Substitutions in a minibinder for an arginine repressor

The starting design is a helical minibinder of 91 residues that finds no well-defined position on its target, the arginine repressor from Planctomycetota.

Target sequence, possibly a single domain of the protein: MIPKAERQKVLLTIVRNHRPANQHEIVALMRRSGWKVTQASVSRDVHELGVVKANGHYAVLNDLPAGPASAAAAEQAQRMRGLITGASAVGSHLLVVRTVVGAASTVAAAVDDQHLREAVGTLAGDDTIFVAVRSRTAQTRVLNVLRSWMR

Starting binder sequence: HKSKKEKKREIKKFIRFFKKLKKLRKFLKDVLEEEKEDEKDGDDGKEDIKEIKKILQILKRLAKKNLRKMAKRGGISKKIIIKLRKIIKSS

Every structure and every change in binding here comes from computation, with no measurement to confirm it. Each trial alters the best design so far, called the template, and is compared with it.

Trial 1. Problem: What do F27→W and L28→S in the binder's first helix do alongside L59→F in its second? Solution: Predicted affinity falls. Two side chains grow and a leucine becomes small and polar, but neither design can be placed reliably, so no contact explains the result.

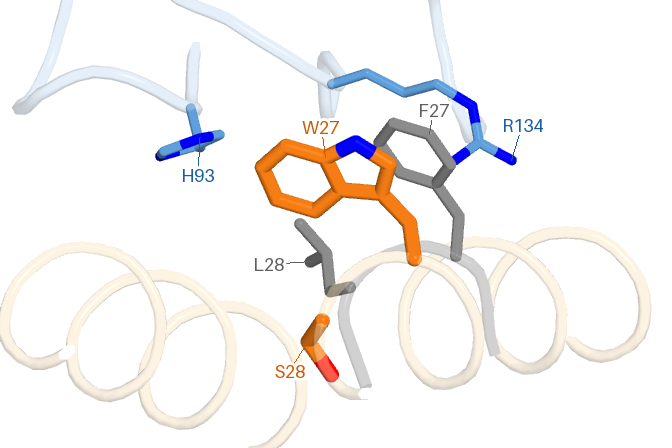
F27→W and L28→S near target H93 and R134, with the old binder laid onto the new pose, old side chains gray, new ones orange and target residues blue. Each close-up shows one of several predicted models, with close polar atoms joined by dashes; some don't hold up in repeat predictions, and the text doesn't count them.

Trial 2. Problem: How does the binder fare with F17→A and L21→I in helix 1 and D48→I in helix 2? Solution: The result is a predicted loss. Its placement remains too uncertain to offer a structural reason, and the starting design stays the template.

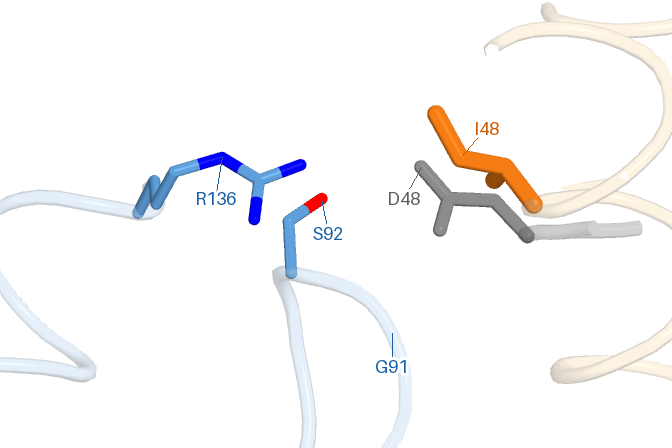
D48→I with target G91, S92 and R136.

Trial 3. Problem: What follows from K12→A in helix 1 with D48→E and L62→M in helix 2? Solution: Predicted affinity rises, and this becomes the template. The binder now has a defined position, with E48 against target G91 and M62 against target F130, while A12 makes no lasting contact. Glutamate's extra reach and methionine's ability to bend around an aromatic ring may both help, though this trial cannot separate them.

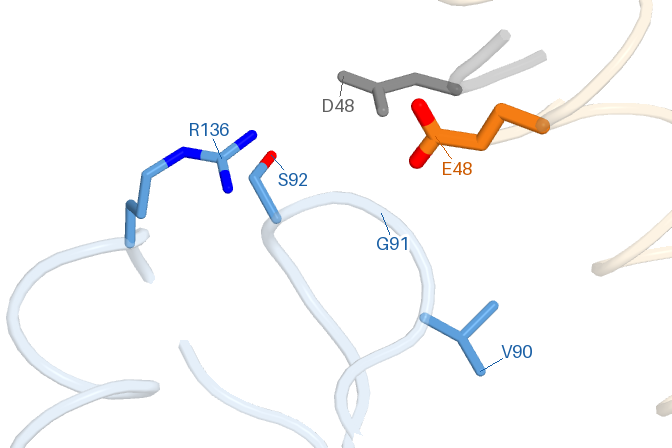
D48→E with target V90, G91, S92 and R136.

Trial 4. Problem: What if helix 1 takes L24→I and V31→A while helix 2 takes E48→L? Solution: There is a large predicted loss. In the template, L24 rests on target L123 and A132, V31 on target H93, and E48 on target G91, whereas the variant has no dependable placement. Altered branching at 24, a shorter side chain at 31 or the missing carboxylate at 48 could each be responsible.

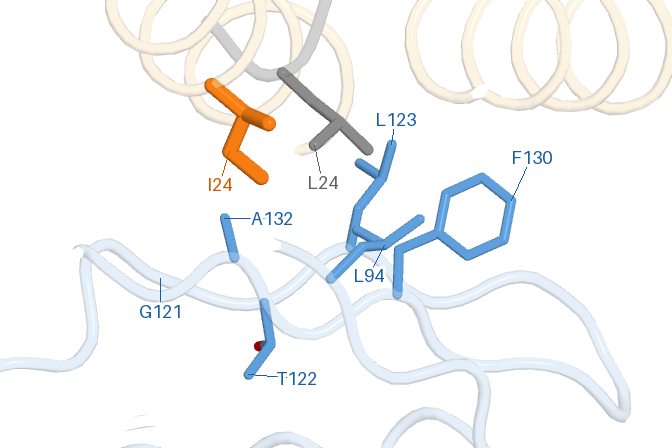
L24→I among target L94, G121, T122, L123, F130 and A132.

Trial 5. Problem: Where do F17→I, L28→R and M62→I take the binder? Solution: Predicted affinity falls sharply. Beforehand, F17 lies against target L123, L28 grazes target L94 and M62 meets target F130; afterwards, the binder's position is uncertain. Arginine brings a charge toward a hydrophobic surface, and isoleucine reaches less far than phenylalanine or methionine, so several causes are plausible.

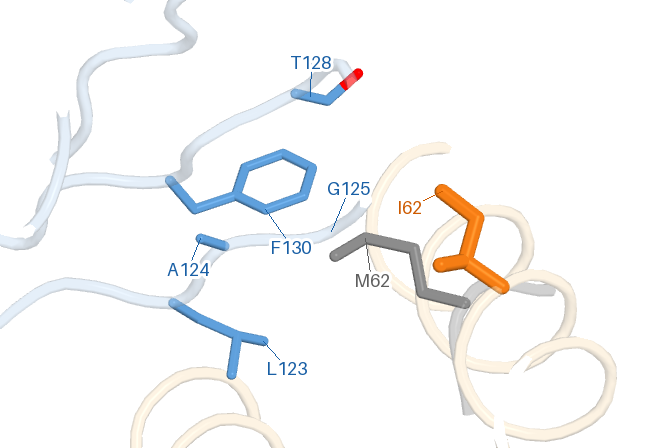
M62→I with target L123, A124, G125, T128 and F130, the variant laid onto the earlier design's pose.

Trial 6. Problem: What comes of L24→F and F27→Y in helix 1 with L59→A in helix 2? Solution: They bring a predicted gain and are carried forward. F24 keeps leucine's contacts with target L123 and A132 and adds target L94 and F130. Y27 leaves target H93 but stays on V120 and A132, extends to V133 and R134, and hydrogen-bonds to the target backbone at V133, presumably through its new hydroxyl. A59 gives up target F130 and only brushes L123. Elsewhere, binder K20 gains a hydrogen bond to target T122, and M62 reaches target G125. Broader coverage of the target's strands may explain the gain, but the credit belongs to the set.

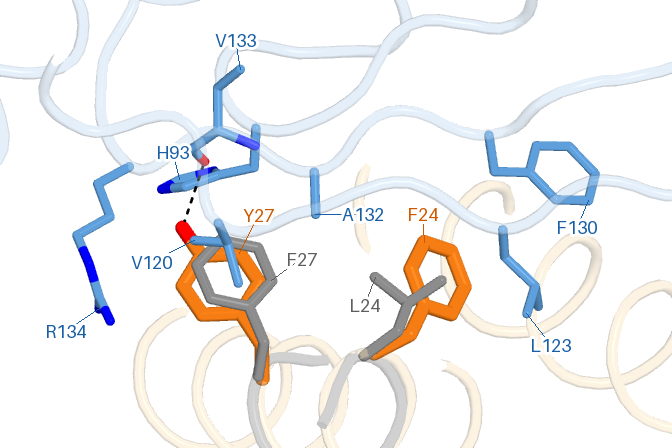
F27→Y and L24→F with target H93, V120, L123, F130, A132, V133 and R134, the old binder laid onto the new pose.

Trial 7. Problem: What happens when F24→L accompanies two charge reversals, E34→K in helix 1 and D43→K in helix 2? Solution: Predicted affinity is essentially unchanged, and the template stands. L24 holds target L123 but lets go of L94, F130 and A132. Binder E34 only skims target R44, and D43 and both new lysines lack a steady partner. The ring's extra contacts seem dispensable, unless the charge changes compensate for them.

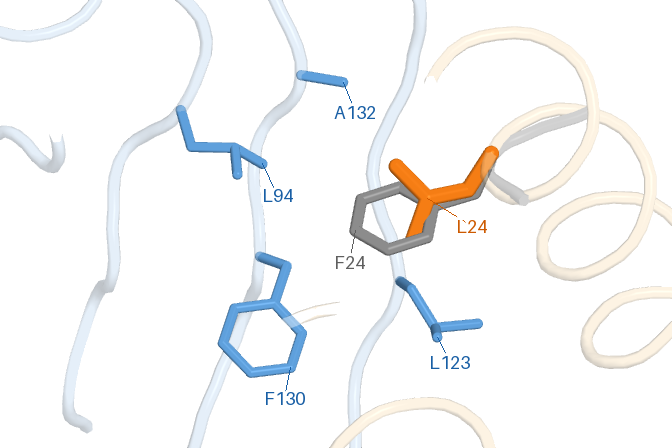
F24→L with target L94, L123, F130 and A132.

Trial 8. Problem: How does helix 1 respond to F24→V, E34→D and E35→D? Solution: A large predicted loss results, and the binder no longer settles in a clear position. Valine may be too short for the patch that F24 covers, target L94, L123, F130 and A132. Binder E34 has only its faint contact with target R44, and E35 sits near the like charge of the target's own E48, but aspartates there could also weaken the helix.

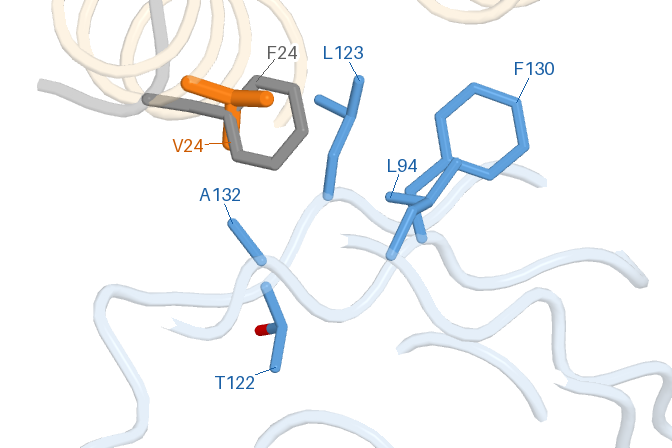
F24→V with target L94, T122, L123, F130 and A132.

Trial 9. Problem: K13→R, K23→R and E48→D all preserve the binder's charges, so what is their effect? Solution: Predicted affinity falls. Binder E48 lies against target G91 and hydrogen-bonds to target H93 and the backbone of S92, whereas the shorter D48 merely brushes G91 and S92. R23 keeps lysine's hydrogen bond to the backbone of target V120 but loses the packing there, and position 13 stays disengaged. Side-chain length and shape appear to matter beyond charge.

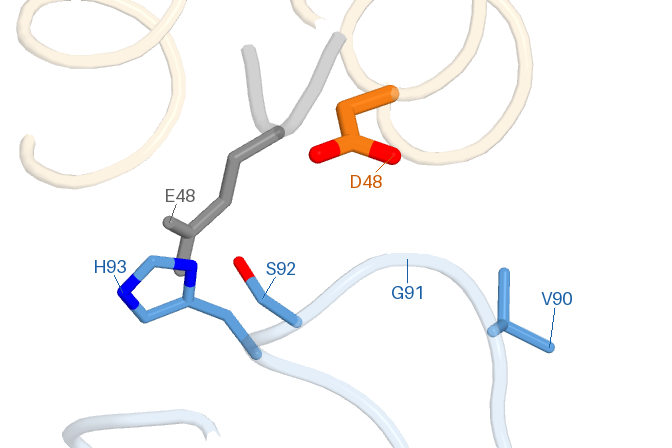
E48→D with target V90, G91, S92 and H93.

Trial 10. Problem: What should we expect from V31→H in helix 1 with E51→M and M62→H in helix 2? Solution: Predicted affinity drops steeply. The template sets V31 on target H93, E51 on target V90, and M62 across target G125, T128 and F130, but the variant cannot be placed with confidence. A rigid, polar histidine may be a poor stand-in for methionine, although the other substitutions could contribute as much.

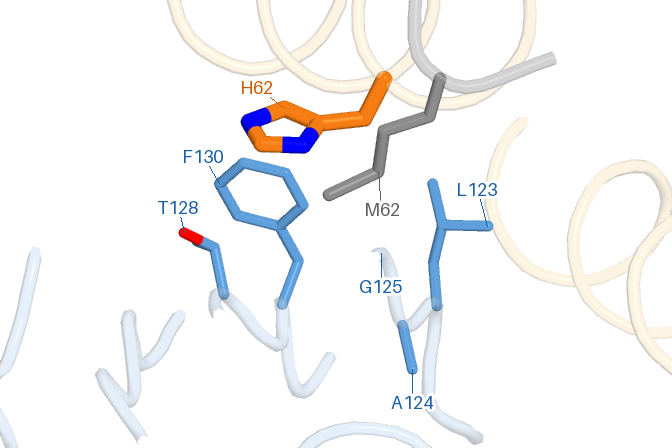
M62→H with target L123, A124, G125, T128 and F130.

Trial 11. Problem: What about N66→K in helix 2 and L84→Y in helix 3? Solution: The pair gives a predicted gain and joins the template. K66 just reaches target A124, where asparagine has no stable contact, and neither residue at 84 engages the target. These contacts do not explain the gain.

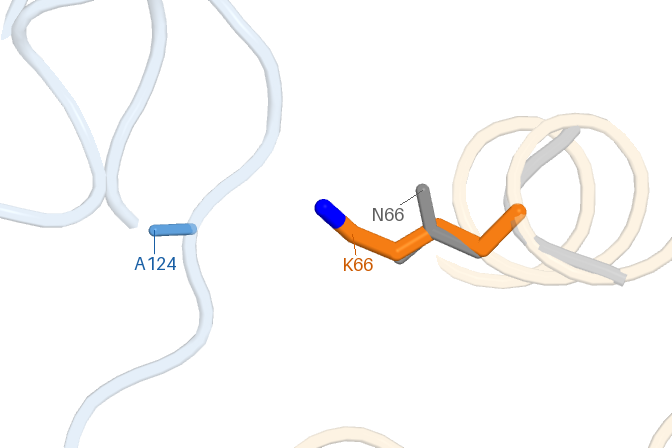
N66→K with target A124.

Trial 12. Problem: How do F17→H, F24→L and Y27→F, all in helix 1, play out? Solution: The predicted loss is large, and the binder's placement becomes unreliable. Histidine is more polar than the F17 that covers target L123, and phenylalanine at 27 has no hydroxyl to offer the backbone of target V133. Since F24→L is tolerated in trial 7, suspicion falls mainly on the other two substitutions.

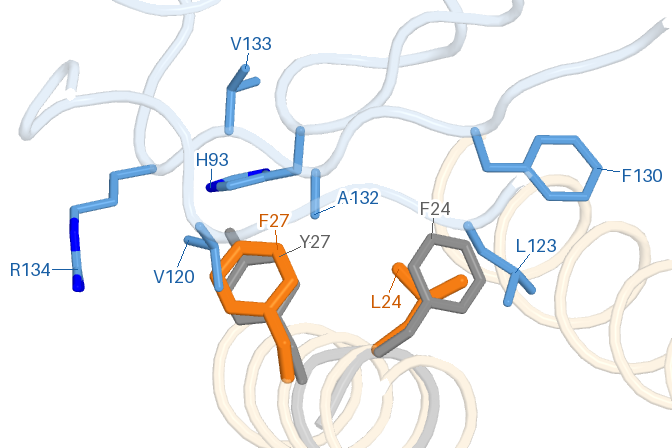
Y27→F and F24→L with target H93, V120, L123, F130, A132, V133 and R134.

Trial 13. Problem: What do K20→Q, L21→H and E34→P do in the same helix? Solution: Predicted affinity falls a long way, with no clear binding position left. In the template, K20 forms a salt bridge with target D112 and both touches and hydrogen-bonds to target T122, while L21 sits on target L123. Glutamine removes the charge, histidine adds polarity, and proline can break a helix. Any of these may outweigh relieving the repulsion between binder E34 and target E48.

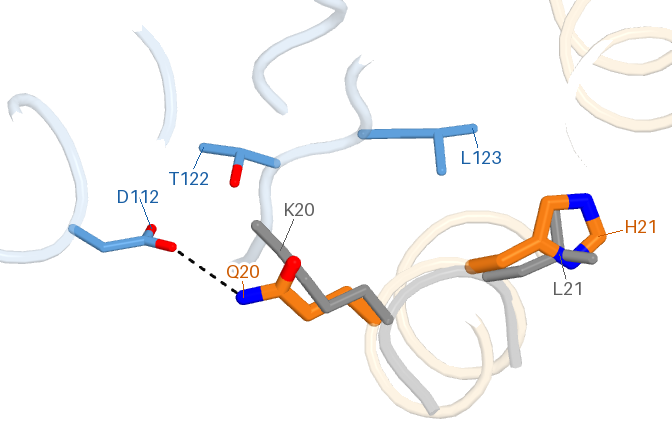
K20→Q and L21→H with target D112, T122 and L123.

Trial 14. Problem: What if helix 2 receives E48→K, I55→V and K65→L? Solution: The outcome is a large predicted loss. K48 loses glutamate's hydrogen bond to the backbone of target S92. V55 retains target L94 and F130 but no longer reaches V90, and L65 leaves only a glancing contact in place of the salt bridge to target D126. Binder K20 and Y27 also lose their packing against target T122 and R134, respectively, suggesting that the damage spreads across both helices.

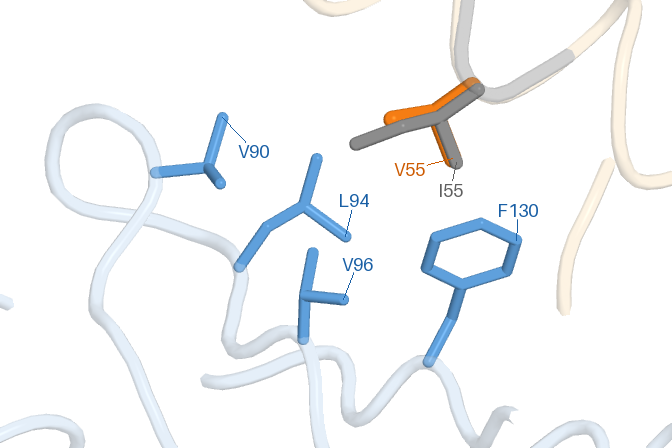
I55→V with target V90, L94, V96 and F130.

Trial 15. Problem: What results from R16→N and F24→L in helix 1 with I58→K in helix 2? Solution: Predicted affinity rises, and all three are kept. L24 touches target L123 and F130, giving up L94 and A132. K58 lies on target F130 as isoleucine does, probably using its hydrocarbon stem. Position 16 has no steady contact either way, and binder K20 loses its packing on target T122. With contacts lost and none added, the reason for the gain is unclear.

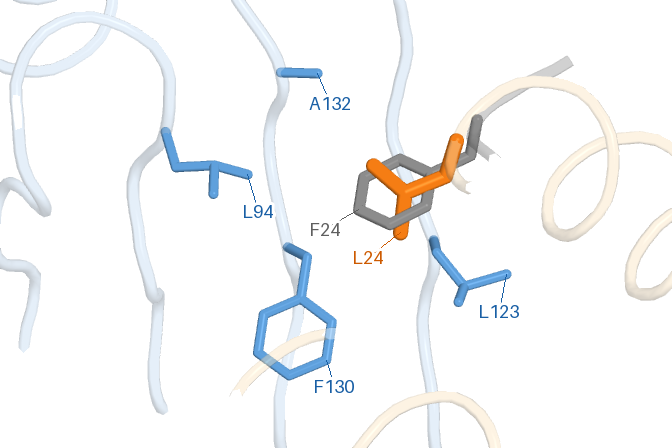
F24→L with target L94, L123, F130 and A132.

The design from trial 15 is the best overall, with a large predicted gain over the start. It carries K12→A, R16→N, F27→Y, D48→E, I58→K, L59→A, L62→M, N66→K and L84→Y, while position 24 is back to leucine.

Final binder sequence: HKSKKEKKREIAKFINFFKKLKKLRKYLKDVLEEEKEDEKDGDDGKEEIKEIKKILQKAKRMAKKKLRKMAKRGGISKKIIIKYRKIIKSS

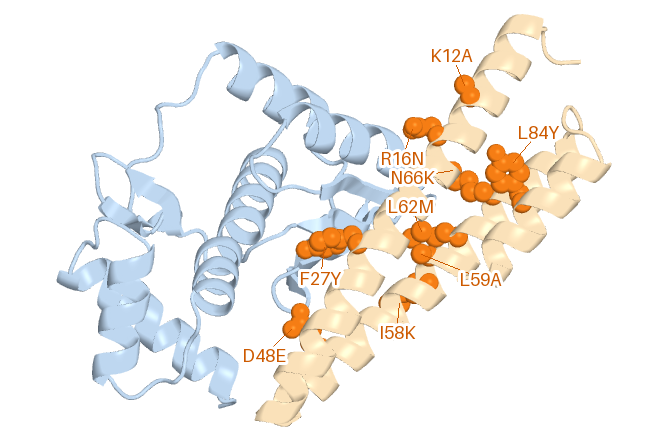
The whole final complex, with the target pale blue, the binder pale orange and side chains that differ from the start as orange spheres.

So what does this target want? The predictions favor two helices covering the hydrophobic face of its strands. Binder F17, L21 and L24 gather on target L123, L28 and I55 meet target L94, and L24, I55, K58 and M62 surround target F130. Position 24 accepts leucine or phenylalanine, and flexible methionine is favored at 62. Binder V31 and E51 extend the contact to target H93 and V90, respectively.

Around that face, the predictions favor polar groups with enough reach: tyrosine at 27, glutamate at 48 and lysine at 23 hydrogen-bond to the target backbone at V133, S92 and V120, in that order. Salt bridges pair binder K20 with target D112, binder K65 and K69 with target D126, and binder D38 with target K4.

The predictions disfavor combinations that put histidine or arginine at hydrophobic binder positions 17, 21, 28, 31 or 62, use valine or isoleucine at 24, replace E48, remove the charge at 20 or 65, or insert proline into helix 1. Because every trial changes several residues, these cautions apply more firmly to the combinations than to any single substitution.